Q: The target is a DUF2642 domain-containing protein from Bacillaceae, possibly just one domain of it: MKRAVALRAICCNGGTIPEPVEPPTSPTPLLGTLLTLVNERVTLEISSGIEPTITGVLSFVGTDYVVVVEDDLSVTFVLVSQIETVTPL

The starting design is a 67-residue minibinder: GNFTMEIELPSGEIVTVEARANAGTLKVNFSSLSPEQAAEAREIFLRWQRENYEEFRRFIRRARRQQ

Structure prediction before any mutation:
């Protein structure tokens, strides 16, 4: 079943968001480690069977997901609940 | 499954990128765009998701459930 999802990102003049994402309210050991590695190159091991590892720059850590910019410059969102390990590079 | 997303560039041009959702991940691929547009669109998208975090997290959770 195909579903087209239209997401419209609009360039805005408030532009620069210089501050890092605020820490989540319920930290776990893994989430605390992820927060220390923002803007670092990492490898994530994922519990999903299709793509078990994701390597790239950890650009954002939220409460539910993280964002990795991979070497091919794809942007990958990974649910924190699916991350088994994080390894700094 | 696969999705497309539209990103509006500062010029007003709307570009389309492909996204792939799996259990627990969503990967957005900018390779269909020229290198210059891809870099611009990626930066706009990353900023948009930070500014619209709550809406985007709901979208990611829905995309995870695509079977």
């Amino acid at each position: 079943m195909k579903r087209a999802v239209a997401l419209r990102a609009i360039c805005c003049n408030g532009g620069t968001i210089p501050e890092p994402v605020e820490p989540p309210t319920s930290p776990t050991p893994l989430l605390g480690t992820l927060l220390t590695l923002v803007n670092e190159r990492v490898t994530l091991e994922i519990s999903s069977g299709i793509e078990p590892t994701i390597t790239g720059v950890l650009s954002f850590v939220g409460t539910d997901y993280v964002v990795v910019v991979e070497d091919d410059l794809s942007v990958t969102f990974v649910l924190v609940s699916q991350i088994e390990t994080v390894t700094p590079l | 499954g696969n999705f497309t997303m539209e990103i509006e560039l500062p010029s007003g041009e709307i570009v389309t990128v492909e996204a792939r959702a799996n259990a627990g991940t969503l990967k957005v691929n900018f390779s269909s765009l020229s290198p210059e547009q891809a870099a611009e669109a990626r930066e706009i998208f990353l900023r948009w998701q930070r500014e619209n975090y709550e809406e985007f997290r709901r979208f990611i959770r829905r995309a995870r459930r695509q079977q």

How does it sit on the target?

A: The binder's third strand pairs with a target strand, forming backbone hydrogen bonds to target V75, F77 and L79. Its two helices cover a largely hydrophobic surface that includes target F60, Y65 and F77, while its first strand runs along the target's N-terminal segment. All structures and outcomes here are computed, and none is measured in a lab.

Q: What does E6P/Y53F do to the binder?

A: Binder E6 makes a backbone hydrogen bond to target L7 and a salt bridge to target R8. Binder Y53, in the second helix, rests against target F60, G62 and Y65 and hydrogen-bonds to T63 and D64. Predicted affinity decreases, so the starting design stays. The pose shifts, with the proline lying against target A6 and A9 and the phenylalanine retaining only target F60 and Y65. Proline lacks a backbone NH and phenylalanine a hydroxyl, so lost hydrogen bonds at either site could be responsible.

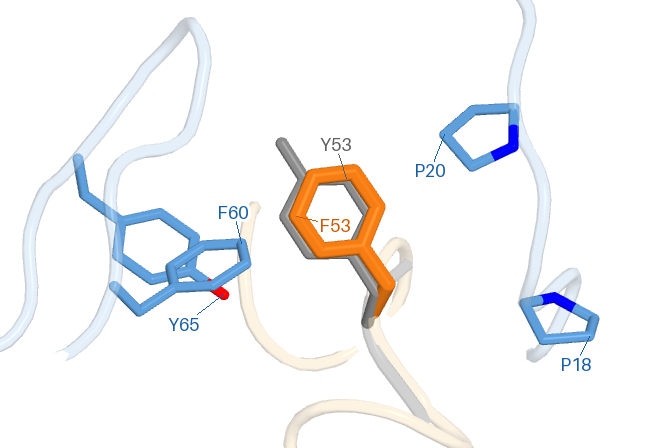
Y53F with target P18, P20, F60 and Y65, showing the old side chain in gray, the new one in orange and target residues in blue. In every panel, a dashed line is a polar contact in that particular model; the text counts only contacts that most of the models share.

Q: What about Q66R?

A: Binder Q66, near the end of the second helix, only grazes target R3. Predicted affinity is about the same, and the replacement is dropped. The arginine finds no lasting partner, probably because it lies at the fringe of the interface.

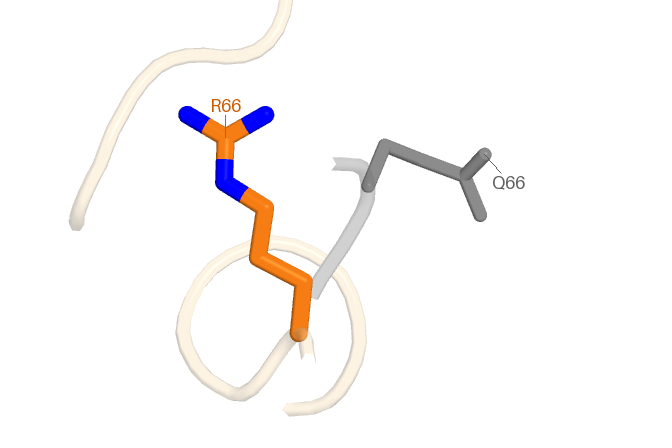
Q66R, with no target residue close enough to be drawn.

Q: How does F3L/K27R fare?

A: In the first strand, binder F3 leans on target R3 and V5. In the third, binder K27 forms a salt bridge with target E70 and touches S74. The pair leaves predicted affinity essentially unchanged and is not kept. The leucine loses steady contact, while the arginine pairs with target E70 and D72, hydrogen-bonds to S74 and touches T76. A loss and a gain may be cancelling.

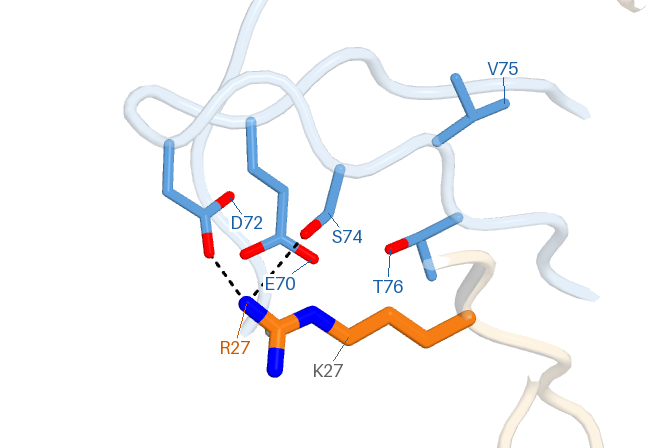
K27R with target E70, D72, S74, V75 and T76.

Q: And E18P/N29S?

A: Binder E18, in the second strand, has no regular target partner, and binder N29, in the third, just brushes target S74. Predicted affinity holds level, so neither replacement is adopted. The new residues are just as uninvolved, which probably explains the result, although binder I44 gains contact with target C11.

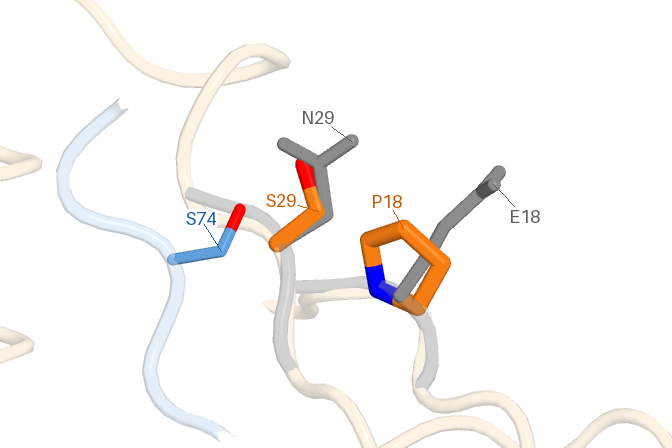
N29S and E18P with target S74.

Q: What happens with K27R/R64I?

A: Binder K27 contacts target E70 and S74, and binder R64, late in the second helix, lies against target L79. This pair is predicted to stabilize the complex and gives the best design so far. The new arginine keeps the lysine's partners and adds a salt bridge to target E51, while the isoleucine stays on target L79. Arginine's broad charged group may suit the acidic patch, and isoleucine may better match a leucine, but their contributions cannot be separated.

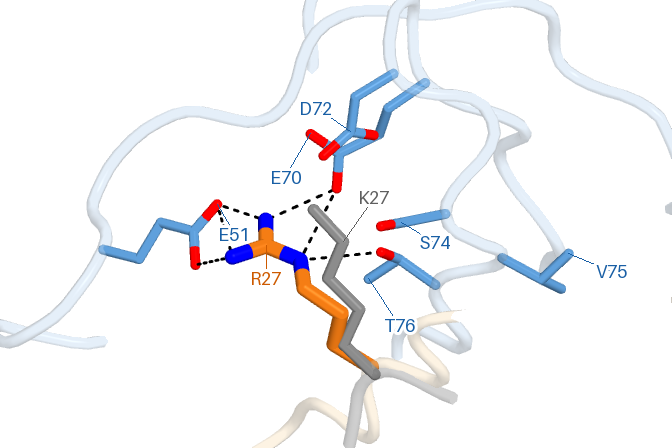
K27R with target E51, E70, D72, S74, V75 and T76.

Q: Starting from that design, what does Y53T do?

A: Binder Y53 still spans target F60, G62 and Y65 and hydrogen-bonds to the target loop at T63 and D64. Predicted affinity decreases, and the tyrosine stays. Threonine scarcely reaches target F60 and Y65. It has a hydroxyl too, but is probably too short to deliver it to the loop or cover the aromatic surface.

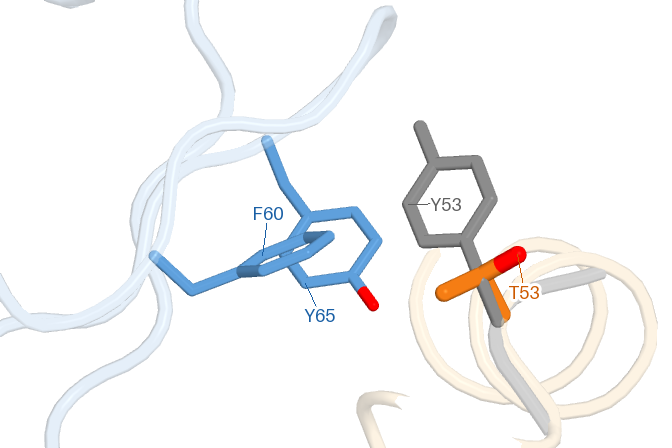
Y53T with target F60 and Y65.

Q: How about F56W?

A: Binder F56, in the second helix, sits against target L7, Y65 and F77. There is no appreciable change in predicted affinity, so the replacement is set aside. Tryptophan touches the same residues, and binder T25 picks up target I54. The site seems to accept a larger ring without rewarding it.

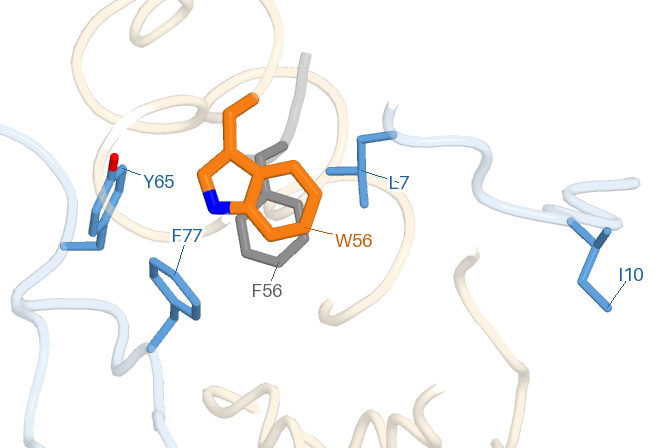
F56W with target L7, I10, Y65 and F77.

Q: What comes of Y53P?

A: This removes the tyrosine that contacts the target stretch from F60 to Y65. It is predicted to destabilize the complex and is discarded. Proline makes no steady contact and the pose shifts: binder M5 and E6 lose their hold on target L7, and binder R57 leaves target Y65. Proline may distort the helix as well as removing the ring and hydroxyl.

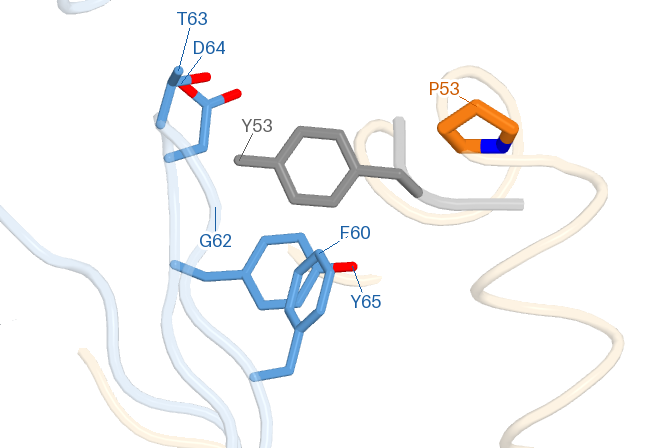
Y53P with target F60, G62, T63, D64 and Y65.

Q: And Q49F?

A: Binder Q49, in the first helix, hydrogen-bonds to target Y65 and touches F77. With phenylalanine, predicted affinity decreases, so glutamine remains. The ring meets target F60, Y65, V67 and F77 but cannot make the hydrogen bond. Binder L46 and R50 come away from target V75 and F60, respectively, and binder E6 loses its backbone bond to target L7. The added bulk may disturb the surrounding fit.

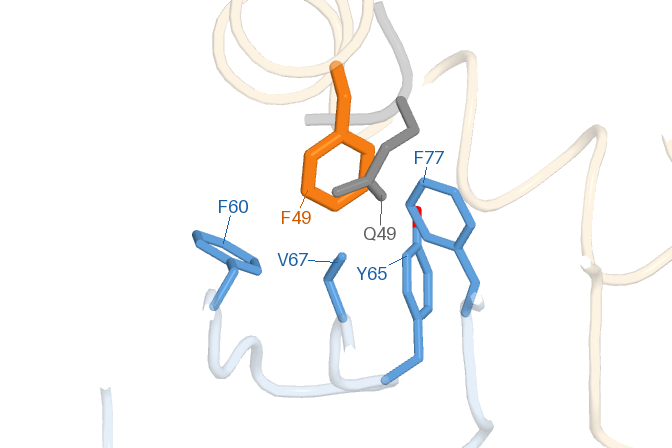
Q49F with target F60, Y65, V67 and F77.

Q: What does E8R do?

A: In the best design so far, binder E8, in the first strand, forms a salt bridge with target R8. Predicted affinity increases, and E8R is carried forward. The new arginine only skims target A9 and I10, so local contacts do not explain the gain. Elsewhere, binder Q49 settles against target Y65 and binder R61 against target L79, which may reflect better seating of the helices.

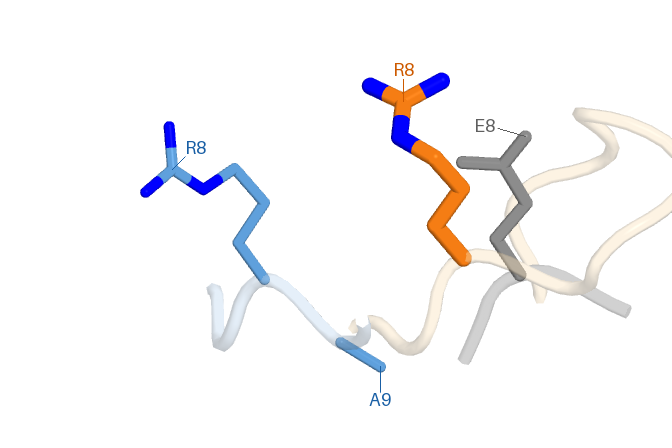
Binder E8R with target R8 and A9.

Q: What about N29S/I44A?

A: At this stage binder N29 lightly touches target L73, and binder I44, in the first helix, grazes target I10. Together the replacements are predicted to stabilize the complex, and both are kept. The serine brushes target S74, and the alanine has no steady partner. Binder R27, F30 and R42 gain contact with target S74, V75 and L73, respectively. Meanwhile binder V28 loses target F77, and binder F30 loses its contact and backbone bond with target L73. This rearrangement may help, but neither replacement can be credited alone.

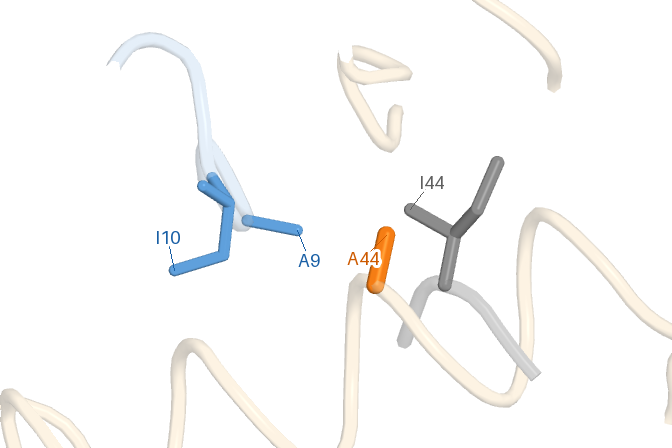
I44A with target A9 and I10.

Q: How does E6V/W48L turn out?

A: Binder E6 now has only glancing contact with target L7, while binder W48, in the first helix, lies against target L7 and R8. Predicted affinity decreases, and the pair is dropped. Neither new residue holds a contact, and the pose shifts, bringing binder F45 onto target V75 and binder Q49 onto target F60. Losing tryptophan's broad surface is a plausible cause, though E6V may contribute.

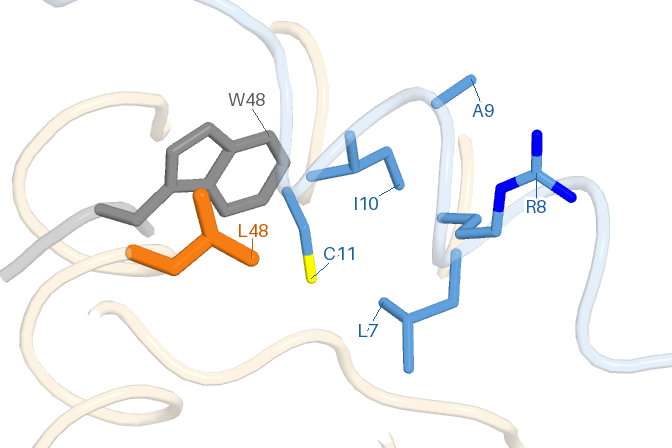
W48L with target L7, R8, A9, I10 and C11.

Q: And F56M?

A: Binder F56 currently rests on target Y65 and F77. Predicted affinity increases, making this the best design so far. Methionine keeps both partners, binder Q49 gains target F60, and binder R57 loses its salt bridge to target D64. Since tryptophan makes little difference here, a flexible chain may fit against these aromatics better than either rigid ring.

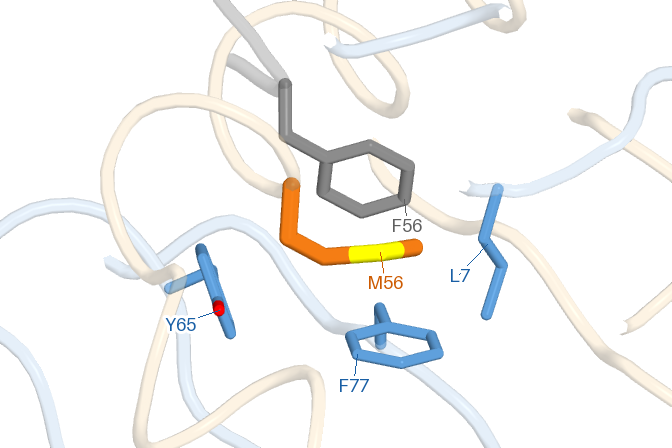
F56M with target L7, Y65 and F77.

Q: What is the effect of R57N?

A: Binder R57, in the second helix, lies along target D64 and Y65. Predicted affinity stays much the same, and arginine is retained. Asparagine keeps those contacts and hydrogen-bonds to target D64. Binder Y53 also engages target D64 more, while binder R27 loses target T76. A positive charge seems unnecessary at position 57.

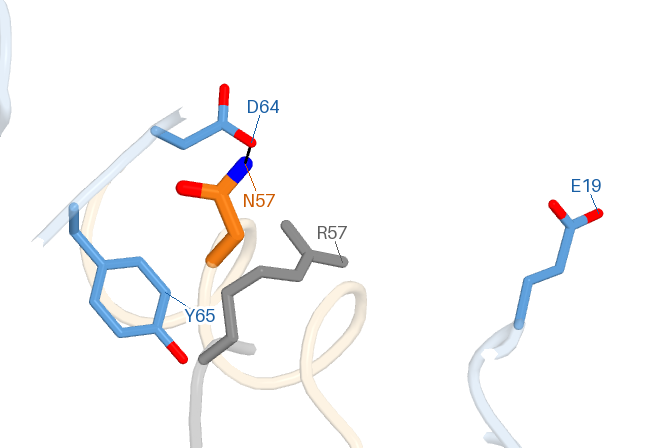
R57N with target E19, D64 and Y65.

Q: What happens with E6D/E55A?

A: Binder E6 is in marginal contact with target A6 and L7, as is binder E55, in the second helix, with target I10. The pair is predicted neither to stabilize nor to destabilize the complex appreciably, and is not adopted. The pose shifts, leaving the aspartate just reaching target K2 and the alanine without a partner. Both glutamates probably contribute little in this design.

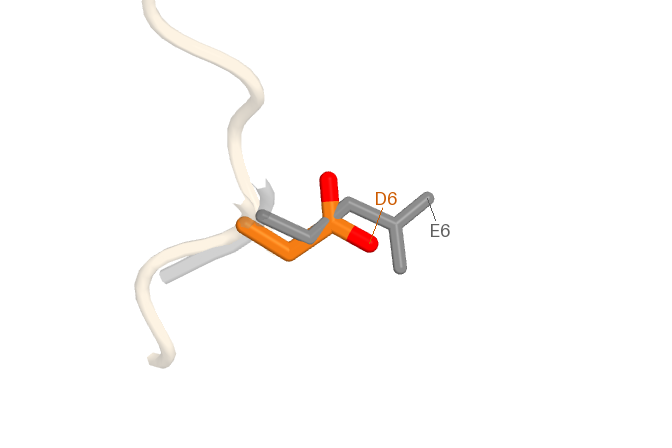
E6D, with no target residue near enough to be shown.

Q: How about R61E?

A: Binder R61, in the second helix, forms a salt bridge with target D64 and touches L79. Predicted affinity is about unchanged, so the arginine stays. Glutamate makes no lasting contact, but binder Y53 gains hydrogen bonding and contact with target D64, which may offset the loss.

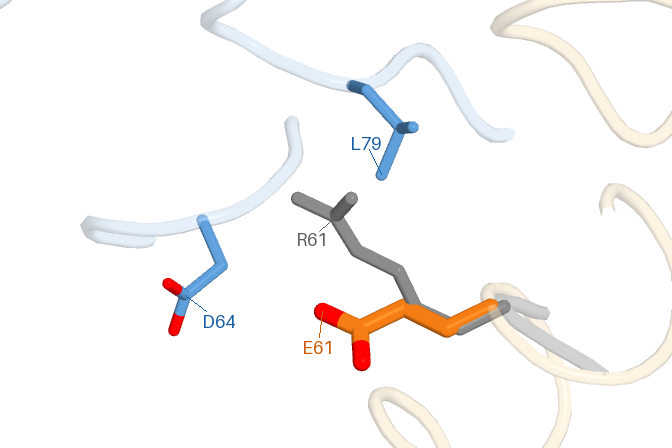
R61E with target D64 and L79.

Q: Which design is best overall?

A: The one carrying E8R/K27R/N29S/I44A/F56M/R64I. Its predicted affinity is far higher than the starting design's, and its interface is modelled with confidence. Its sequence is: GNFTMEIRLPSGEIVTVEARANAGTLRVSFSSLSPEQAAEAREAFLRWQRENYEEMRRFIRRAIRQQ

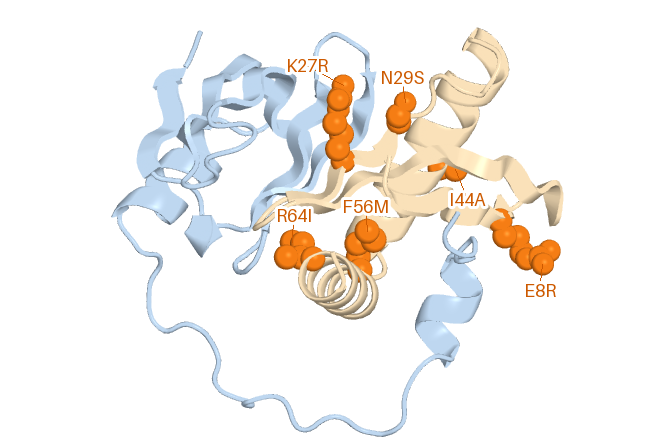
The whole final complex, with the target in pale blue, the binder in pale orange and side chains that differ from the start as orange spheres.

Q: What does this target want from a binder?

A: The predictions favor a paired strand backed by helices that cover the target's aromatic patch. Binder G24, L26 and V28 supply backbone bonds to target L79, F77 and V75. Hydrophobic binder residues F30, F45, L46, M56 and I60 cover target V75, F77 and Y65, with methionine preferred to an aromatic ring at 56. Two binder residues combine close fit with hydrogen bonding: tyrosine at 53, reaching the target loop around D64, and glutamine at 49, bonding to target Y65.

Around that core, the predictions favor binder R27 near target E70 together with binder I64 on target L79, and the small binder residues S29 and A44 as a pair. They also favor arginine at binder position 8, although it sits near the like charge of target R8 and the reason is unclear. Salt bridges from binder positions 57 and 61 appear individually dispensable.

The predictions argue against threonine or proline at 53 and phenylalanine at 49. E6P/Y53F and E6V/W48L are disfavored as pairs, so the cautious choice is to keep the hydroxyl of binder Y53 and the large ring of binder W48 against target L7.